The target was a methylated-DNA--protein-cysteine methyltransferase from Saprolegniaceae, or possibly one domain of it: MRAKGAALKKAIAGNKVVWRGKPVTEHDIKVYKLISLIPAGKVATYGTVAKAIHSGPRGVGQALRRNPFAPEVPCHRVVSASRDLHGFRGSTDPSCNDLKDKRTLLADEGVQFTNDKIDAACMYEFTDADVEALGSTD

The starting design was an 80-residue minibinder: QEKTDAELYEILISMTEEELRELKSDLDSEDELDAFVEVVSSLIYKTGDKEASIAMLKLLIKEFPDYADEFSEKIYYLSQ

This is the structural model for those sequences.
């Protein structure tokens, strides 16, 4: 009997809370609250979001993939460090035509592109106040 | 009935490589793997003893290499 693993696996099963009517994790909530602060016309990278909440870019990407509040919670404003939109859903995803939708959403919000890359001036830097706001509402 | 965060943390830091591999084999989906990483990170962030947490994080990087960035960030955070 593997009591240690069973205890942790049971904790995994109970790791969701209802937030805004949907079952999400505490980590999801931190990601969604933080990216909601990115103004229209700006973007952040998976890495900068992750660093702000002491997470990793894979975990941030998974939270964004699961986002049940799009586009109100603006997962489309989170981009790769390369600042291009190639492979947004990965090259193996048959529905990768959603890259056109992300580009259109960003362009409509005022994000500027040069040579198919998002201009560096559109990069949003999270402030200490942004991060503190997450703790005060938790 | 349900274990506290402190109890779960003590369980986590006591796990051997073999026990972690067995747990990994029991996590049936990417969603369960993601949830495991989130639970581990939360336990370490909320209750972790710095030295024991870093030792376990290094073992987790070895056993869950796809999540090395997540665990390395926790090591960095704890080292500040």
């Amino acid at each position: 009997m593997r009591a240690k693993g069973a205890a942790l696996k049971k904790a995994i099963a109970g790791n969701k809370v209802v937030w805004r009517g949907k079952p999400v994790t505490e980590h999801d909530i931190k990601v969604y609250k933080l990216i909601s602060l990115i103004p229209a016309g700006k973007v952040a990278t998976y890495g900068t979001v992750a660093k702000a909440i002491h997470s990793g870019p894979r975990g941030v990407g998974q939270a964004l993939r699961r986002n049940p509040f799009a586009p109100e919670v603006p997962c489309h404003r989170v981009v790769s460090a390369s600042r291009d939109l190639h492979g947004f859903r990965g090259s193996t995803d048959p529905s990768c035509n959603d890259l056109k939708d992300k580009r259109t959403l960003l362009a409509d919000e005022g994000v500027q592109f040069t040579n198919d890359k998002i201009d560096a001036a559109c990069m949003y830097e999270f402030t200490d106040a942004d991060v503190e706001a997450l703790g005060s509402t938790d | 009935q349900e274990k506290t965060d402190a109890e779960l943390y003590e369980i986590l830091i006591s796990m051997t490589e073999e026990e972690l591999r067995e747990l990994k084999s029991d996590l049936d989906s990417e969603d369960e793997l993601d949830a495991f990483v989130e639970v581990v990170s939360s336990l370490i962030y909320k209750t972790g003893d710095k030295e024991a947490s870093i030792a376990m994080l290094k073992l987790l990087i070895k056993e869950f290499p796809d999540y090395a960035d997540e665990f390395s960030e926790k090591i960095y955070y704890l080292s500040q």

The site included the target's N-terminal helix, where hydrophobic Leu8, Ala11 and Ile12 lay among lysines, and a more polar surface formed by Thr25, His27 and the stretch from Lys51 to Arg66. The binder's first two helices faced the N-terminal helix, helix 5 faced the polar surface, and helix 3 reached both. All structures and outcomes described here came from computation, and none from experiment.

## Design 1: S41Q and L43R

Once S41Q and L43R were in helix 3, predicted affinity was higher, and both were kept. Binder Ser41 had made no stable contact, whereas the longer Gln41 just reached target His27, His54 and Ser55. At position 43, a glancing contact with target Leu8 gave way to one with Asn15. Polar side chains may have suited these surroundings, but such faint contacts explained little, and neither mutation was tested alone.

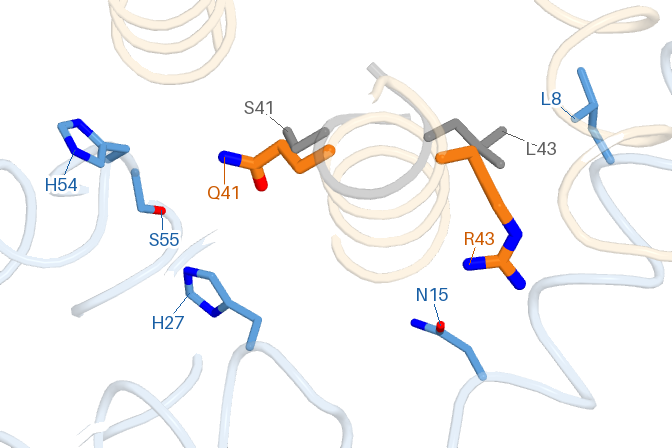
S41Q and L43R, with old side chains in gray, new ones in orange, and target Leu8, Asn15, His27, His54 and Ser55 in blue. Each close-up shows one of several predicted models, with close polar atoms joined by dashes; the text goes by what most predictions agree on, which may be fewer bonds.

## Design 2: Y45K

Due to Y45K, the modelled interaction was reinforced, and this became the best design so far. Neither tyrosine nor lysine at this loop position touched the target consistently. Binder Gln41 gained a hydrogen bond to target Ser55, so the benefit may have been indirect.

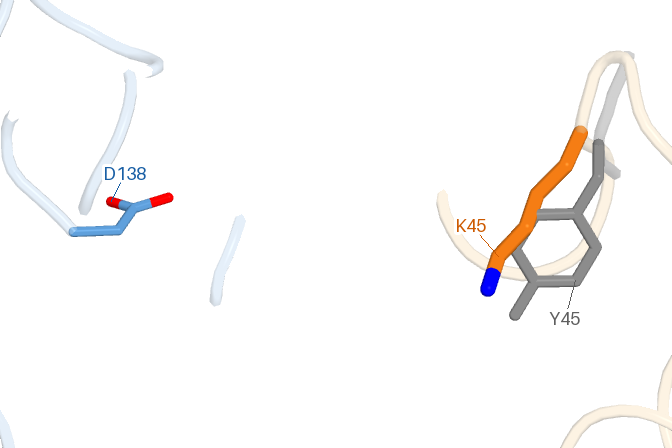
Y45K, shown with target Asp138.

## Design 3: L8F

Relative to the best design so far, L8F weakened the predicted association and was dropped. In helix 1, binder Leu8 had rested against target Ala11, and the larger phenylalanine also reached the target's own Leu8. Binder Glu30 gained a hydrogen bond to target Gln62 as well. These added contacts did not explain the decline.

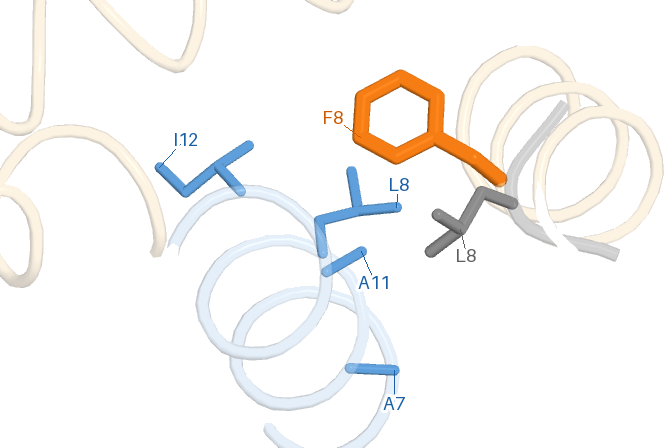
L8F beside target Ala7, Leu8, Ala11 and Ile12.

## Design 4: D26A

With D26A in helix 2, expected affinity was about the same, so Asp26 stayed. Its hydrogen bond to target Lys9 ran through the backbone and survived the mutation, which probably made the carboxylate dispensable. Alanine added a contact with target Met1, while binder Leu12 lost one with target Leu8.

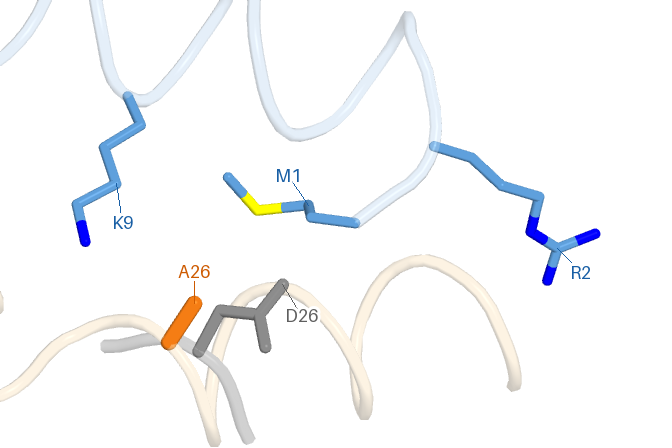
D26A with target Met1, Arg2 and Lys9.

## Design 5: E38P and E73D

Due to E38P and E73D, the computed interaction was severely undermined, and both were discarded. In helix 3, Glu38 had formed a hydrogen bond to target Thr25 and a salt bridge to Arg66, despite lying near the target's negative Asp28. Proline kept only a contact with target His27 and may also have distorted the helix. In helix 5, the shorter Asp73 lost the hydrogen bond to target His54. Either mutation could have accounted for much of the loss.

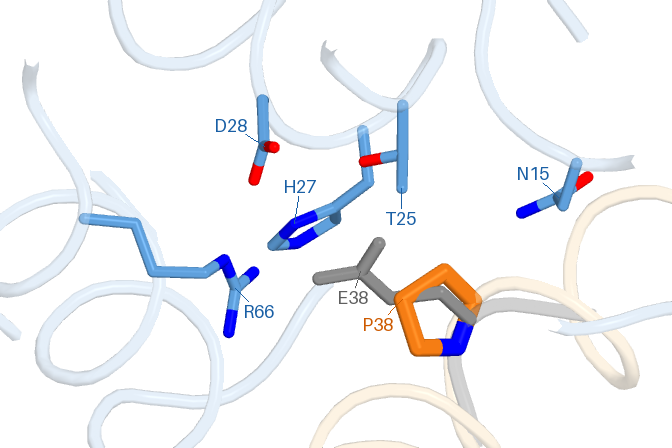
E38P with target Thr25, His27, Asp28 and Arg66.

## Design 6: I11Y and E70H

Compared with the best design so far, I11Y and E70H greatly weakened the predicted association and were not kept. In helix 1, Tyr11 still met target Lys4 but exchanged Leu8 for Ala7. In helix 5, Glu70 had hydrogen-bonded to the backbone of target Arg58 and Gly59, and histidine retained only the Gly59 bond. A carboxylate suits the exposed amides at the start of a helix, so its removal was a plausible cause, though not separable from I11Y.

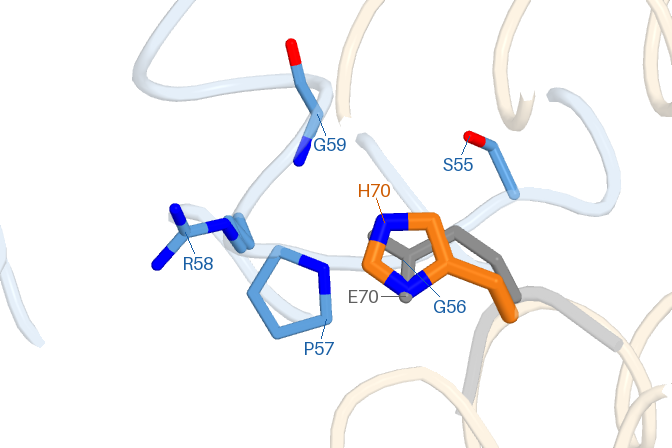
E70H against the target stretch from Ser55 to Gly59.

## Design 7: Y77N

Once Y77N was in helix 5, predicted affinity was lower, so tyrosine remained. Its ring had leaned on target His54, which the small asparagine hardly reached. Binder Gln41 and Glu73 also lost contacts with target Ser55, so the cost may have involved the surrounding residues as well as the ring.

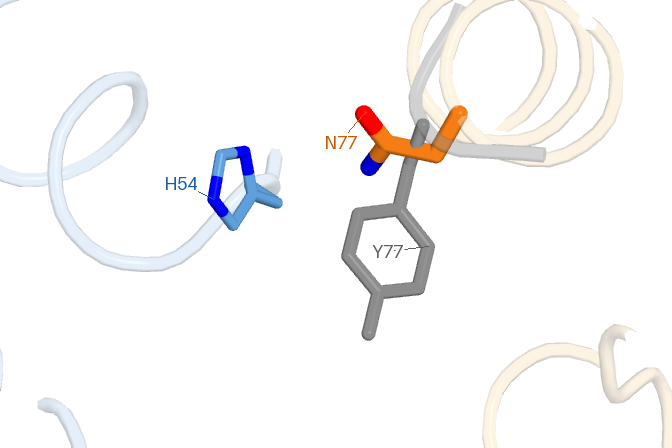
Y77N next to target His54.

## Design 8: E22D and A35S

With E22D and A35S, the modelled interaction was essentially undisturbed, and neither was adopted. In helix 2, Asp22 formed a salt bridge with target Arg2, which Glu22 had only grazed. In helix 3, Ser35 lay against target Ile12 as alanine had. Either the new bridge was worth little or other changes offset it.

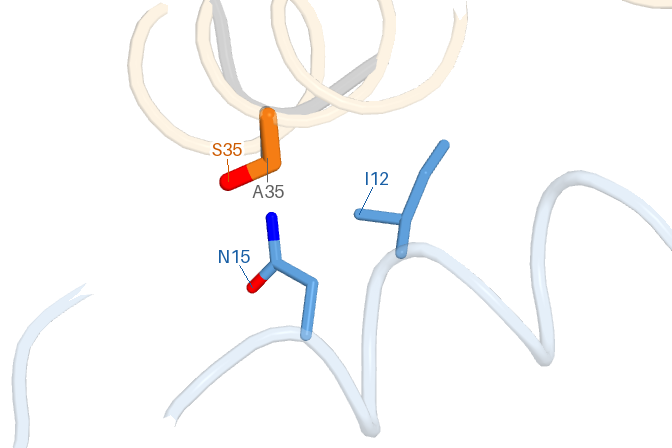
A35S near target Ile12 and Asn15.

## Design 9: E19L and F36L

Against the best design so far, E19L and F36L sharply weakened the computed association and were rejected. Leucine could not replace the salt bridge from Glu19, in helix 2, to target Lys4, and binder Ser14 lost its backbone hydrogen bond to that lysine too. In helix 3, Leu36 preserved the contact with target Ile12 and added target Leu8. The looser hold on Lys4 seemed the likelier cause, although losing the aromatic ring could also have mattered.

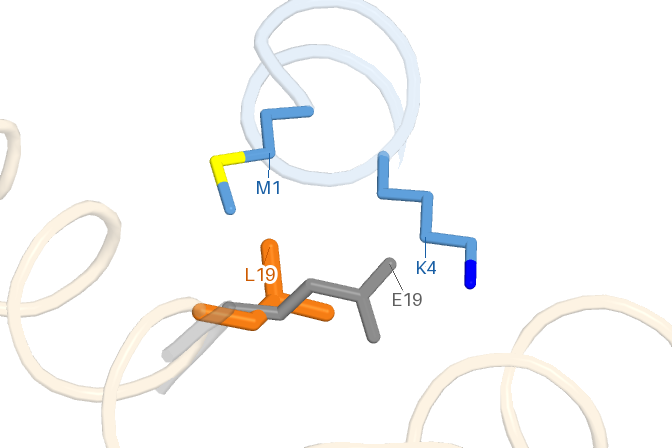
E19L with target Met1 and Lys4.

## Design 10: E38R and E70R

Once E38R and E70R were in the sequence, expected affinity was far lower, and both glutamates were retained. Glu38 had engaged target Thr25 and Arg66, and Glu70 the target backbone at Arg58 and Gly59. The mutant could not be placed reliably on the target, so its contacts were unknown. Repulsion between the new arginines and this basic surface was a reasonable inference.

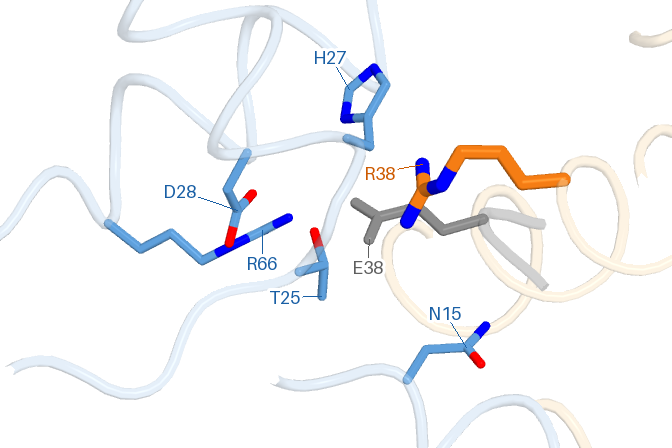
E38R, shown with target Thr25, His27, Asp28 and Arg66.

## Design 11: D34L

Due to D34L, the predicted interaction was undermined, and the mutation was set aside. Both side chains sat against target Gln62 from helix 3, but binder Asp31 lost a salt bridge to target Arg65, and binder Tyr67 a hydrogen bond to target Arg58. An acid probably fitted this arginine-rich area better than a hydrophobic group did.

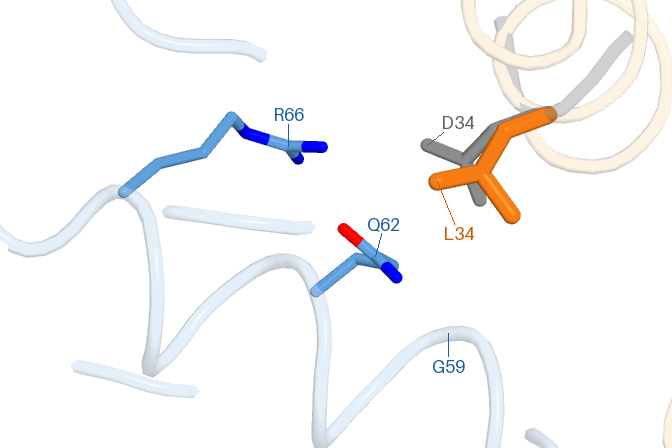
D34L facing target Gly59, Gln62 and Arg66.

## Design 12: E73I

Relative to the best design so far, E73I greatly weakened the modelled association and was dropped. Isoleucine still touched target His54 and Ser55, but could not make the glutamate's hydrogen bond to His54. Binder Gln41 also lost its bond to target Ser55, and binder Asp69 its contact with target Pro57. This target loop appeared to need a polar partner.

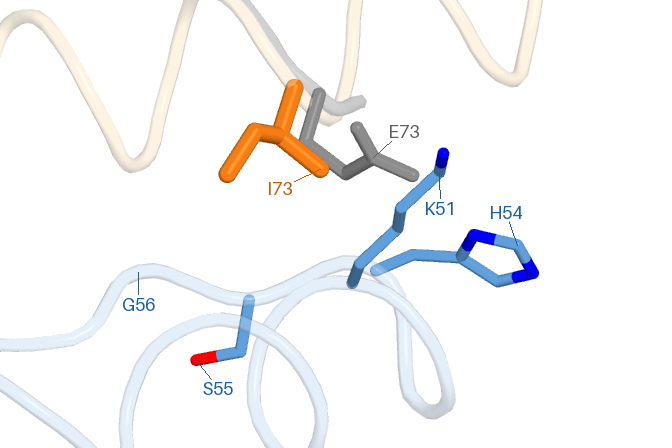
E73I with target Lys51, His54, Ser55 and Gly56.

## Design 13: L23F and Y77H

With L23F and Y77H in place, predicted affinity was higher, and both were carried forward. In helix 2, Phe23 kept the leucine's contacts with target Gly5 and Leu8 and extended to Lys9. His77 gave up the tyrosine's contact with target His54. A broad ring lying over the space beside a glycine offered a plausible explanation, but the gain belonged to the pair.

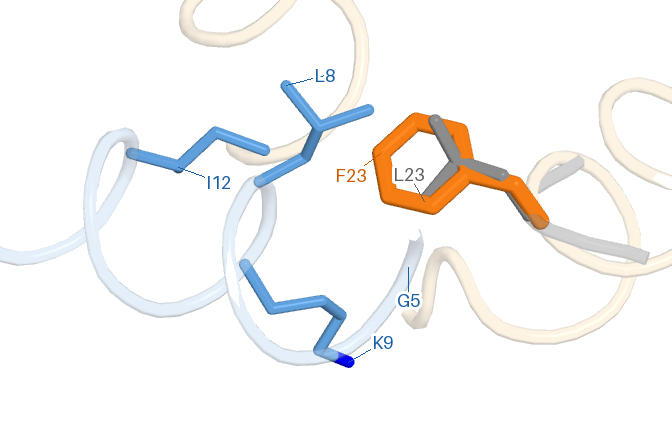
L23F against target Gly5, Leu8, Lys9 and Ile12.

## Design 14: F23S

Due to F23S, the computed interaction was undermined, so Phe23 stayed. Serine lost the contacts with target Leu8 and Lys9 and only brushed Gly5. This supported the idea that the position needed hydrophobic bulk, without showing that phenylalanine alone outperformed leucine.

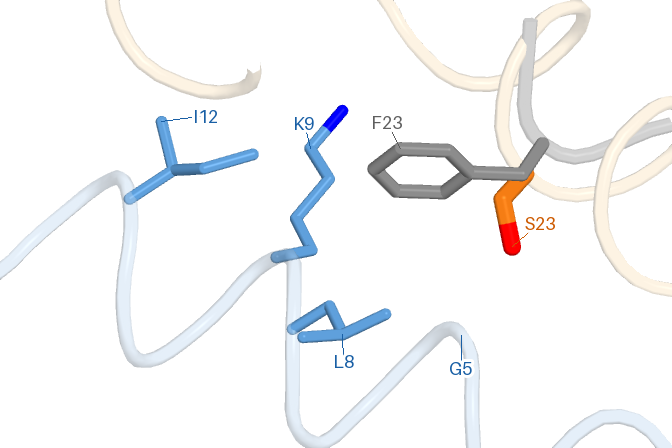
F23S with target Gly5, Leu8, Lys9 and Ile12.

## Design 15: A35G

Compared with the best design so far, A35G strengthened the predicted association and was kept. Binder Ala35 had nestled against target Ile12, whereas glycine only skimmed Ile12 and Asn15. The contacts did not explain the gain, and since glycine usually destabilizes helices, it offered no general rule.

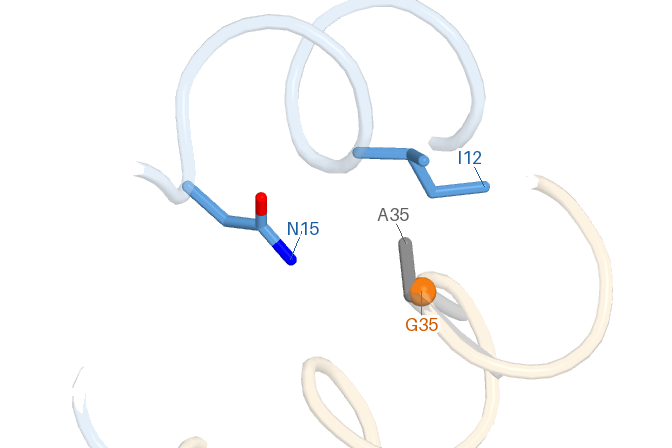
A35G beside target Ile12 and Asn15.

## Design 16: Q1S

Once Q1S was in the sequence, expected affinity was essentially unchanged, and Gln1 was retained. The glutamine had made marginal contact with target Lys10, and serine made none that lasted. The binder's N-terminal residue probably contributed little.

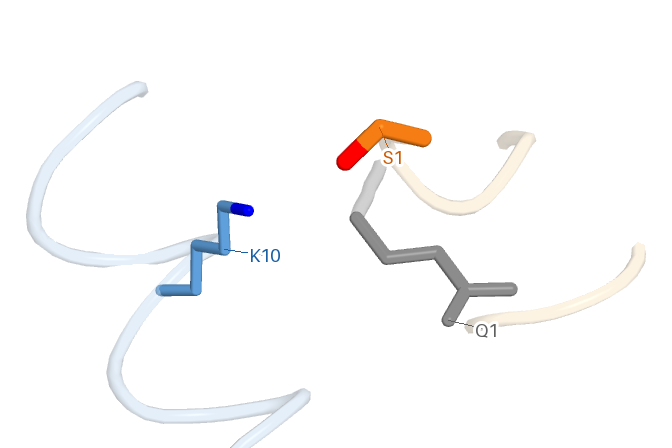
Q1S, shown with target Lys10.

## Design 17: K45Y and E73I

Due to K45Y and E73I, the modelled interaction was undermined, and neither was kept. Position 45 had no stable target contact with either residue. Glu73 by now had a salt bridge to target Lys51 as well as its hydrogen bond to His54, and isoleucine lost both. The direction agreed with E73I alone, although the drop was smaller here and the effect of restoring Tyr45 could not be separated.

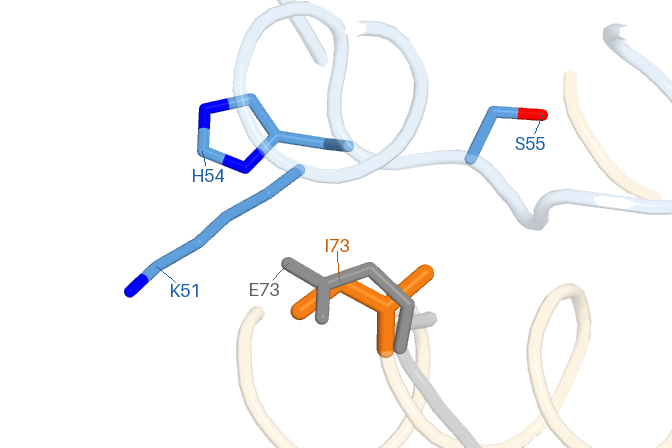
E73I near target Lys51, His54 and Ser55.

## What the predictions favored

The best design overall was design 15, which carried L23F, A35G, S41Q, L43R, Y45K and Y77H: QEKTDAELYEILISMTEEELREFKSDLDSEDELDGFVEVVQSRIKKTGDKEASIAMLKLLIKEFPDYADEFSEKIYHLSQ

It was predicted to bind far better than the starting design, and its interface was modelled with confidence.

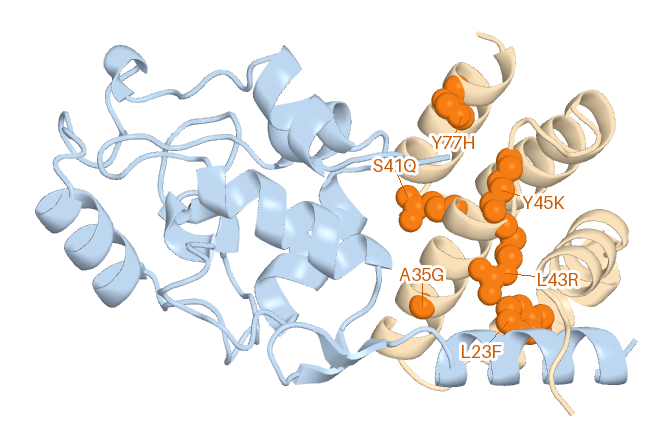
The final complex, with the target in pale blue, the binder in pale orange, and side chains that differ from the start as orange spheres.

Along the target's N-terminal helix, the predictions favored a large hydrophobic residue at binder position 23, covering target Gly5, Leu8 and Lys9. Binder Phe36 and Val39 lay against target Ile12, though neither was tested alone. Glycine was preferred to alanine at binder position 35, and lysine to tyrosine at 45, without a direct contact to explain either.

Across the target's basic and polar groups, the predictions favored keeping the binder's acids. The clearest cases were Glu73, facing target Lys51 and His54, and Asp34, facing target Gln62 and Arg66. Paired mutations also pointed to Glu19 for target Lys4, Glu38 for target Thr25 and Arg66, and Glu70 for the target backbone at Arg58 and Gly59. Polar Gln41 supplied a hydrogen bond to target Ser55.

The predictions disfavored phenylalanine at binder position 8, serine at 23 and asparagine at 77. Above all, they argued against replacing the glutamates at 19, 38, 70 and 73, since every large loss involved at least one of them.